# Substitutions in a minibinder modelled against small ubiquitin-related modifier

The target was small ubiquitin-related modifier (SUMO).

Target sequence: MSEEKPKEGVKTENDHINLKVAGQDGSVVQFKIKRHTPLSKLMKAYCERQGLSMRQIRFRFDGQPISETDTPAQLEMEDEDTIDVFQQQTGGVRGGQLPLGCSP

Starting binder sequence: QRRRRRRRRRRRRRRIRRRRMRVILGGRTYYITITIITELDGGGEEDATVIIYNENGQIELIIIYDSEEIPLIRALMNQ

In silico complex, binder last:
Amino acid sequence: MSEEKPKEGVKTENDHINLKVAGQDGSVVQFKIKRHTPLSKLMKAYCERQGLSMRQIRFRFDGQPISETDTPAQLEMEDEDTIDVFQQQTGGVRGGQLPLGCSP
Amino acid sequence: QRRRRRRRRRRRRRRIRRRRMRVILGGRTYYITITIITELDGGGEEDATVIIYNENGQIELIIIYDSEEIPLIRALMNQ
């Protein structure tokens, strides 16, 4: 048997960590997710709840984009860490309603 | 001839099962939505999500489950 199996875990009995997803409007949505679960599942759930598509927004942790296969463990996320959500910058400007400072 | 670019990627078919219930904990009312999504084209992989709302309809918590937890979540859905 692997000696790693009986190792003392520093984590509690739950594998889930608490993550916050912060929108640019100041909203915060709380999530629980296992450290080994792909963050794409969290991102999809957020988009479905907010009525957005994955193409409309981007997710970042510590300023870095989150890939479909990234997990909290791979990104070394800790309990209560925050994921930031940004609007995808596209060429979808309508009627000059947006400032000229927007770039694709 | 019709020269339309209708390039569609291979579609992934899904089944979505959803249940909503009301739960009272510590004198407070919560509304819980349980969703299970089954990928029909990918070996039957399943994802489960639970969303907990407070009595004002605001999201308190979203719980993301992996495939190992699905049997437990399905049992809750059938209660």

All structures and binding changes described here were predicted by computation, and none was measured.

1. The first round applied L61I+E69Y to the starting design, the initial reference. Leu61, in the binder's fourth strand, lay against target Gln30, Phe31 and Lys32, while Glu69, in its helix, formed a salt bridge with target Lys34. The modelled interaction became weaker. Ile61 kept the leucine's partners, and Tyr69 rested against target His16 and Lys34 without a charge pair. The lost salt bridge was the likelier cause, although the substitutions were not separated.

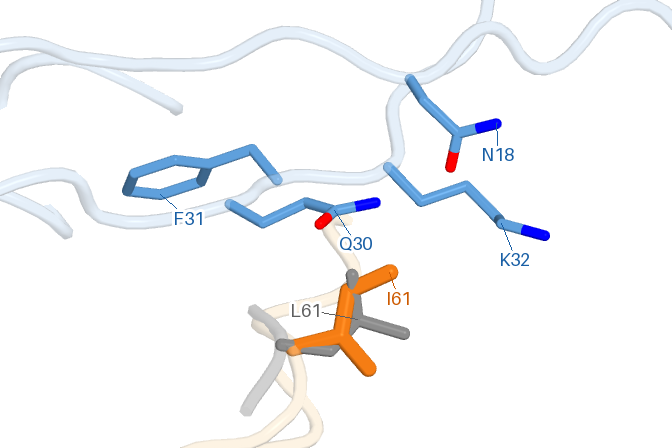
L61I near target Gln30, Phe31 and Lys32, with the old side chain in gray, the new one in orange and target residues in blue. Dashes in these pictures mark polar contacts in a single prediction; the text follows the consensus of the predictions, so the two can differ.

2. E69M alone replaced the glutamate that paired with target Lys34. The calculation strongly disfavored it. Met69 found no lasting contact with the target, suggesting that a flexible, nonpolar chain could not stand in for a carboxylate beside this lysine.

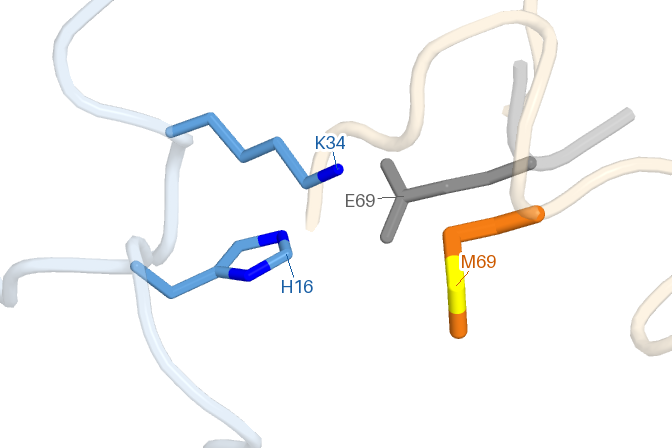
E69M with target His16 and Lys34.

3. E69D shortened the same Lys34 partner by one methylene group. The modelled interaction grew stronger, and this design became the reference. Asp69 kept the salt bridge, the binder shifted, and the backbone of its Ile64 gained a hydrogen bond to target His16. The shorter acid may have held the charge pair in a better overall arrangement.

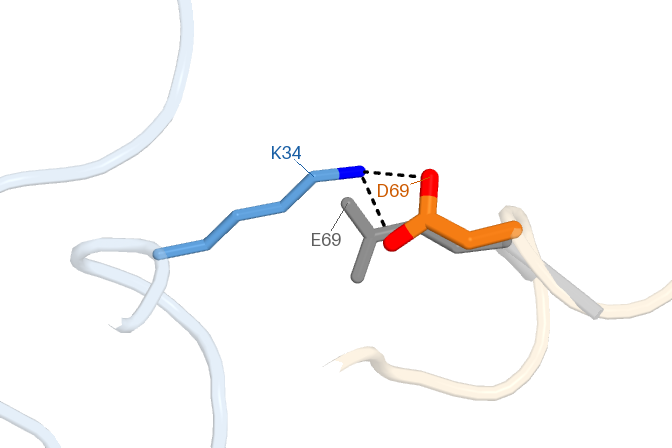
E69D and target Lys34, with the old binder laid onto the new pose.

4. L61M changed the leucine lying across target Gln30, Phe31 and Lys32. The calculation was essentially indifferent, so the reference stayed. Met61 reached Gln30 and Lys32 but not Phe31, and binder Asp66 no longer rested on target Thr37. Contact with Phe31 from position 61 therefore appeared dispensable.

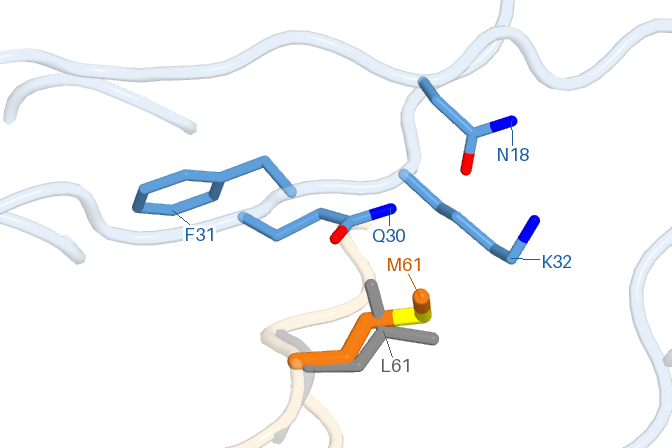
L61M beside target Gln30, Phe31 and Lys32.

5. In E39D+G44E+L61I+D69E, binder Glu39 (second strand) and Gly44 (a loop) had no regular target partners, Leu61 covered target Gln30 to Lys32, and Asp69 paired with target Lys34. The set was disfavored. Asp39 and Glu44 made no lasting contact, Ile61 matched the leucine's contacts, and Glu69 bridged to Lys34 and hydrogen-bonded to target His16. The binder moved, losing the His16 contacts of its Ile64 and Tyr65 and the salt bridge from its Glu68 to Lys34. Reversing the substitution from round 3 plausibly contributed.

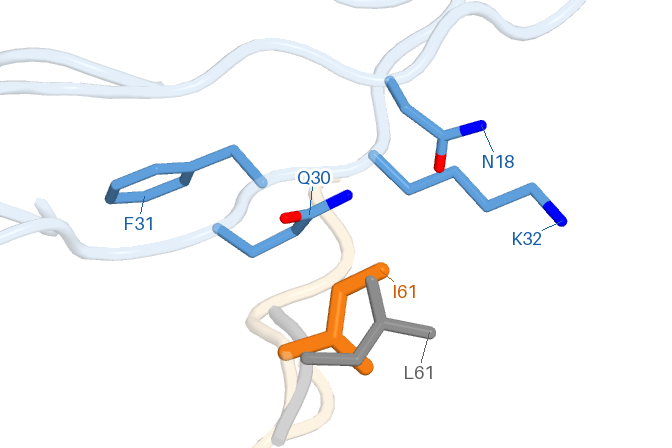
L61I near target Gln30, Phe31 and Lys32, with the old binder superimposed on the new pose.

6. I62V+D69F altered the fourth strand and the helix. Ile62 sat against target Val29 and Phe31, with backbone hydrogen bonds to Gln30 and Lys32, and Asp69 paired with target Lys34. The modelled interaction was much weaker, and no reliable binding arrangement emerged. New contacts could not be assigned, but removing the acid had already been costly in round 2, and the smaller valine may have added to the loss.

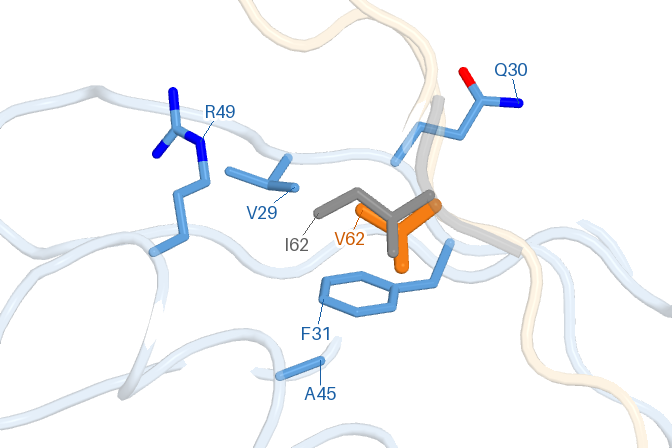
I62V with target Val29, Gln30, Phe31, Ala45 and Arg49.

7. I59Y+D66H changed the loops flanking the fourth strand. Ile59 touched target Arg49, while Asp66 formed a salt bridge with target Lys34 and hydrogen bonds with His36 and Thr37. This pair was heavily disfavored, and the binder could not be placed with confidence. Losing the aspartate's polar network was a plausible cause, though a contribution from the tyrosine could not be excluded.

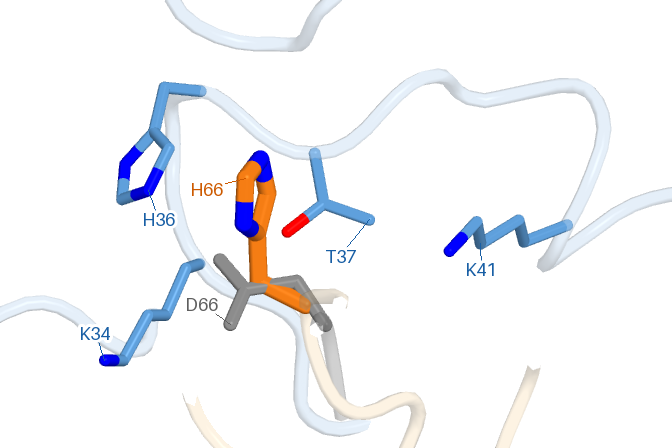
D66H among target Lys34, His36, Thr37 and Lys41.

8. E46R+I51V+I52V+D66S combined third-strand changes with another replacement of Asp66, the partner of target Lys34, His36 and Thr37. Ile51 leaned on target Arg49, whereas Glu46 and Ile52 had no persistent contacts. A weaker modelled interaction resulted. Val51 still met Arg49, Arg46 and Val52 stayed clear of the target, and Ser66 only grazed Lys34. The missing aspartate contacts offered the simplest explanation, although turning Glu46 positive might also have suited this lysine-rich surface poorly.

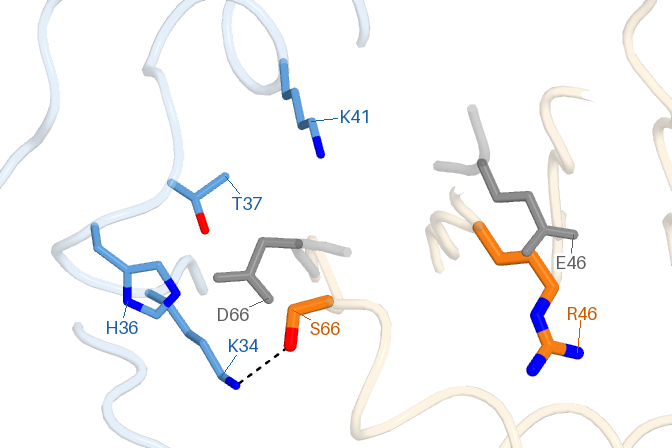
D66S and E46R with target Lys34, His36, Thr37 and Lys41.

9. I59M+L61V exchanged the isoleucine touching target Arg49 and the leucine spanning target Gln30 to Lys32. The modelled interaction hardly changed, and neither substitution was kept. Met59 reached target Val29 as well as Arg49, and Val61 retained the leucine's partners. Both positions seemed to accept nonpolar side chains of differing shape.

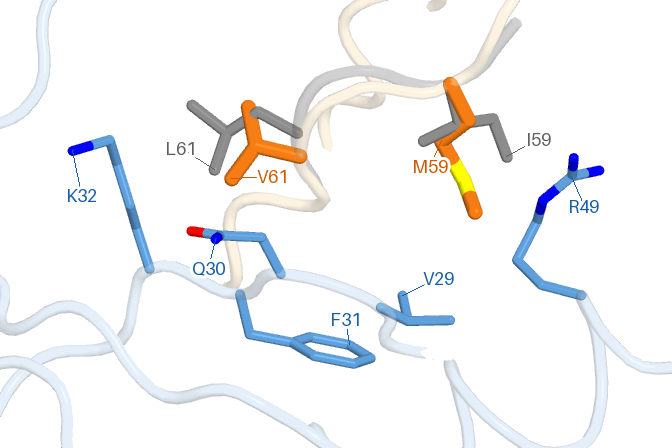
L61V and I59M with target Val29, Gln30, Phe31, Lys32 and Arg49.

10. I62N put an amide in place of the isoleucine that contacted target Val29 and Phe31. The modelled interaction weakened sharply. Asn62 preserved the strand pairing, still touched Phe31 and added a hydrogen bond to the Gln30 backbone, but it lost Val29, and binder Leu61 lost Phe31. The added bond apparently could not compensate for placing a polar group against a hydrophobic patch.

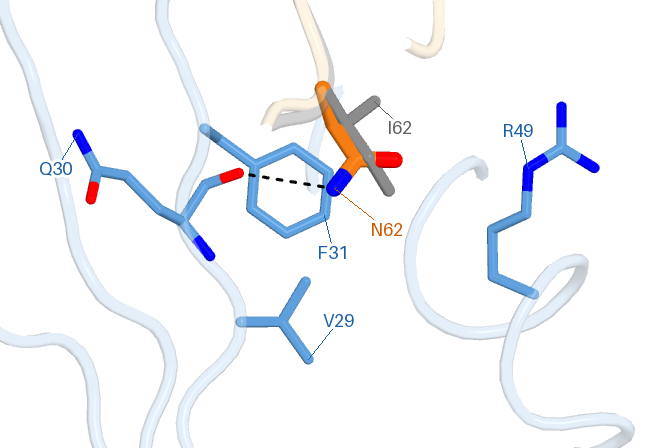
I62N beside target Val29, Gln30, Phe31 and Arg49.

11. I51T+S67D replaced Ile51, which rested on target Arg49, and the helix residue Ser67, which brushed target Lys41. The calculation favored the pair, making this design the reference. Thr51 had little contact with Arg49, but Asp67 formed a salt bridge with Lys41. In the shifted complex, binder Asp47 gained a salt bridge to target Lys44 and binder Tyr53 a hydrogen bond to Arg49, while Ile64 and Tyr65 left target His16. Better charge matching along the target helix probably helped, although neither substitution was tested alone.

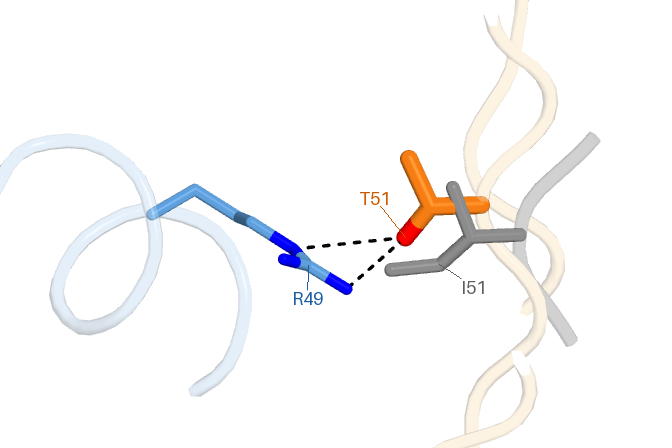
I51T and target Arg49.

12. I37T+L61I+D67S+D69E involved Ile37, a second-strand residue against target Glu48, along with Leu61 on target Gln30 to Lys32 and the aspartates paired with target Lys41 and Lys34. The modelled interaction weakened. Thr37 of the binder lost Glu48, Ser67 scarcely reached Lys41, and binder Tyr53 lost its hydrogen bond to target Arg49. Ile61 and Glu69 kept their predecessors' partners. The result was consistent with a preference for aspartate at 67 and 69, without isolating either.

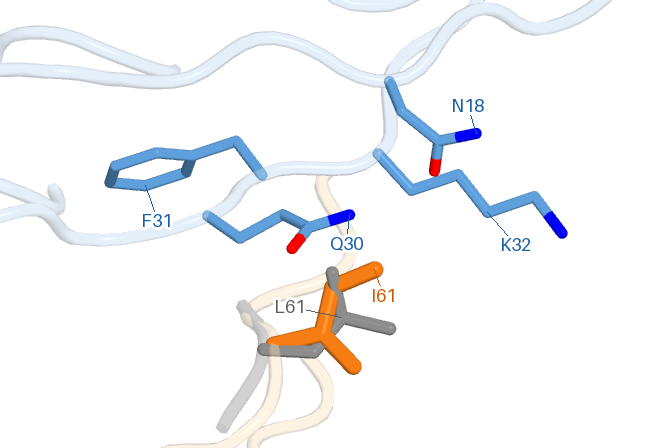
L61I next to target Gln30, Phe31 and Lys32.

13. Y53A+I59S+E60Q+I63H replaced Tyr53, which hydrogen-bonded to target Arg49, and residues 59, 60 and 63, which lightly touched target Val29, Gln30 and Lys32, respectively. The calculation disfavored this combination. Ala53 lost contact, Ser59 took over hydrogen bonding to Arg49, and Gln60 remained marginal. His63 hydrogen-bonded to target His16 and lay against it and Lys32, while binder Ile62 reached Arg49. With gains offsetting the visible losses, the contacts did not explain the outcome.

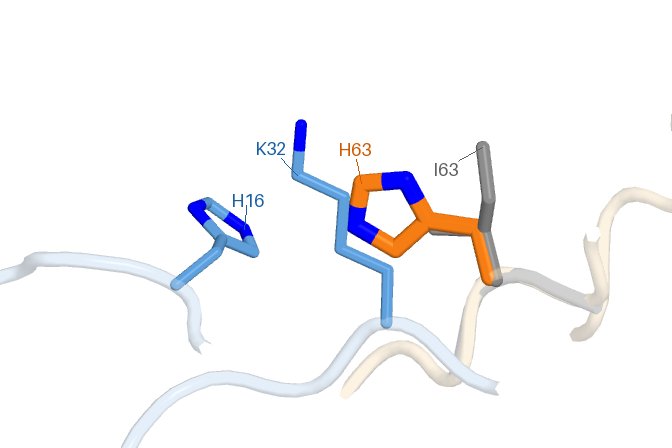
I63H with target His16 and Lys32.

14. R18Y replaced a first-strand arginine that paired with target Glu48 but also lay near the positively charged target Arg49. The modelled interaction stayed about level, and the reference was retained. Tyr18 made no regular target contact. Removing an attraction and a repulsion together may have produced little net effect.

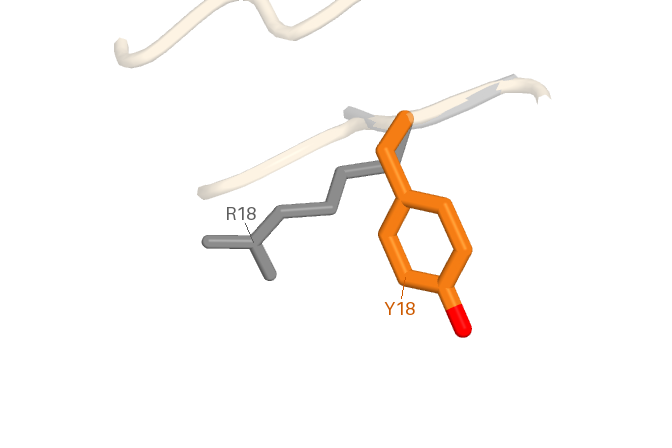
R18Y with the old binder laid onto the new pose and no target residue near enough to be drawn.

15. T51Q+I64S changed Thr51, at the fringe of target Arg49, and Ile64, which sat against target Phe31, Ile33, Lys41 and Leu42 and shared backbone hydrogen bonding with Lys32. A large drop in the modelled interaction followed. Gln51 remained peripheral. Ser64 kept the strand pairing and hydrogen-bonded to target Lys41 and His16, but lost Phe31 and Leu42. The binder shifted, breaking the salt bridges from its Arg18 and Asp47 to target Glu48 and Lys44. Serine was probably too small and polar for this groove between strand and helix.

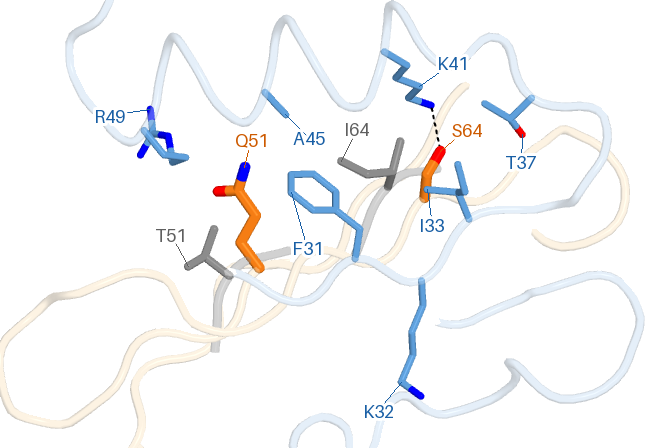
I64S and T51Q with target Phe31, Ile33, Lys41 and Arg49.

16. I64M alone replaced the isoleucine in the groove of target Phe31, Ile33, Lys41 and Leu42. It was strongly disfavored. Met64 kept all those partners and gained a backbone hydrogen bond to target His16, yet the binder moved and the same Arg18 and Asp47 salt bridges broke. Hydrophobicity alone seemed insufficient: a long, unbranched chain may have fitted the groove less well than a β-branched one, which also suits strand geometry.

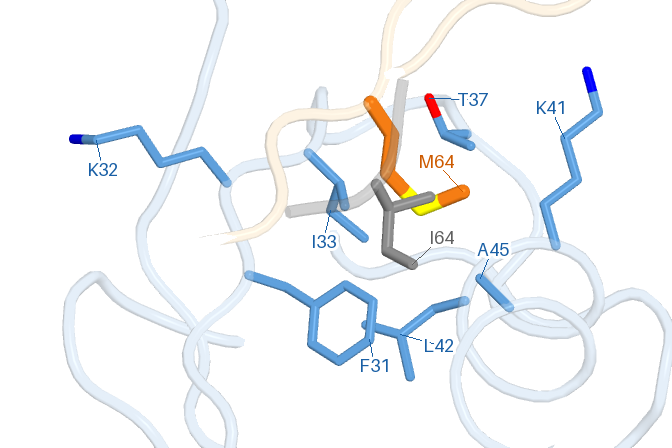
I64M among target Phe31, Ile33, Lys41 and Leu42.

17. L61E+D66Y changed Leu61, on target Gln30 to Lys32, and Asp66, which paired with target Lys34 and touched Thr37. The modelled interaction became far weaker. Glu61 formed a salt bridge with Lys32, and Tyr66 spread over target His36, Thr37, Pro38 and Lys41. The displaced binder picked up contacts near the target's N-terminus, but its Asp47 and Asp67 lost their bridges to target Lys44 and Lys41. The bulky tyrosine may have disrupted this charged region, though its effect was not isolated.

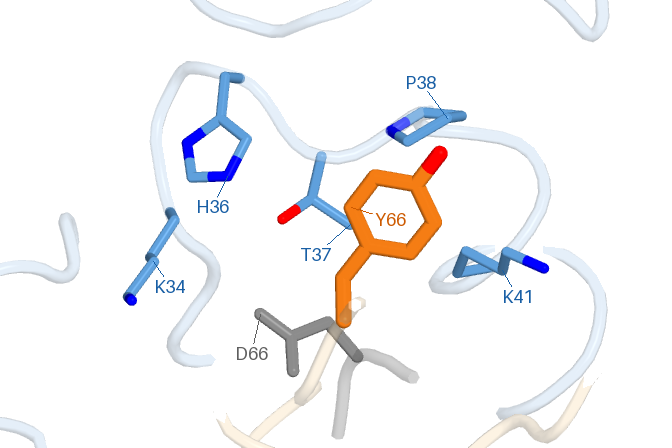
D66Y with target Lys34, His36, Thr37, Pro38 and Lys41.

18. T51E+I59F+L61M+I64V changed Thr51 and Ile59, which skimmed target Arg49 and Val29, respectively, together with Leu61 on target Gln30 to Lys32 and Ile64 in the groove. The modelled interaction strengthened, and this design became the reference. Glu51 formed a salt bridge with Arg49, Phe59 lay against Val29 and Arg49, Met61 touched only Gln30, and Val64 preserved the groove contacts. Around Arg49, binder Ile62 gained contact, Tyr53 lost its hydrogen bond, and Arg18 was no longer close, also giving up target Glu48. Fuller engagement of Arg49 was a plausible reason for the gain, but no single substitution could be credited.

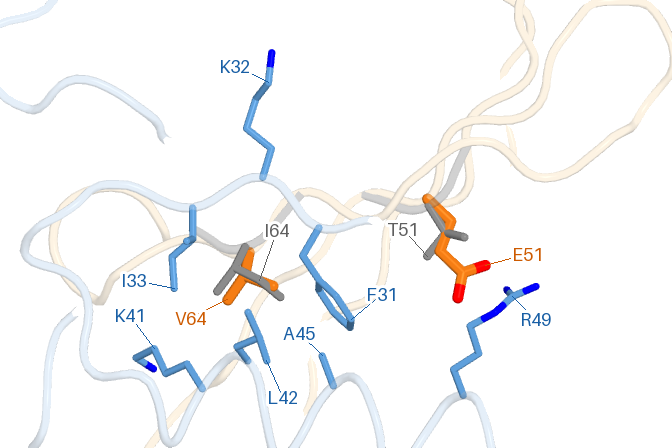
I64V and T51E with target Phe31, Ile33, Lys41, Leu42 and Arg49.

The design from round 18 was the best overall and carried I51E+I59F+L61M+I64V+S67D+E69D relative to the start. Its modelled interaction was much stronger than that of the starting design, and its interface was predicted with confidence.

Final binder sequence: QRRRRRRRRRRRRRRIRRRRMRVILGGRTYYITITIITELDGGGEEDATVEIYNENGQFEMIIVYDDEDIPLIRALMNQ

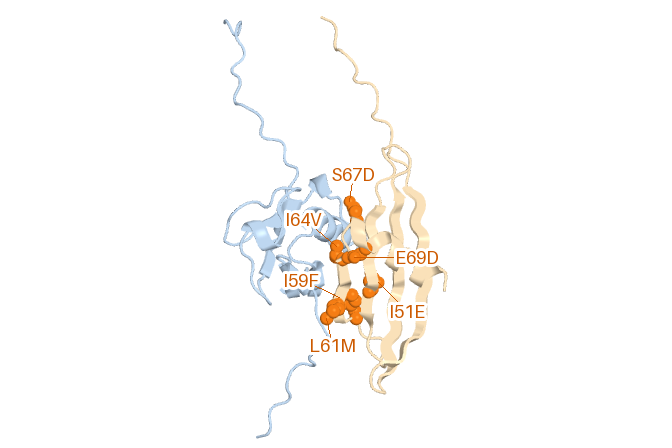
The final complex, with the target in pale blue, the binder in pale orange and side chains that differ from the start as orange spheres.

Overall, the predictions favored a binder strand paired with the backbone of target Gln30 and Lys32 and carrying β-branched hydrophobic residues at binder positions 62 and 64. Isoleucine suited position 62, against target Phe31, and isoleucine or valine suited position 64, in the groove of target Phe31, Ile33, Lys41 and Leu42. Position 61 tolerated several nonpolar side chains, and position 59 accommodated phenylalanine against target Val29 and Arg49.

Around this core, the calculation favored designs with acids facing the target's basic residues: Asp69 at Lys34, Asp67 at Lys41, Asp47 at Lys41 and Lys44, and Glu51 at Arg49. Target Glu48 was met by binder Arg14 and Ile37. Every design lacking Asp66, beside target Thr37, was disfavored, although each carried other substitutions too. The predictions argued against uncharged residues at 69, polar residues at 62 or 64, and methionine at 64, even where the replacement brought a new hydrogen bond.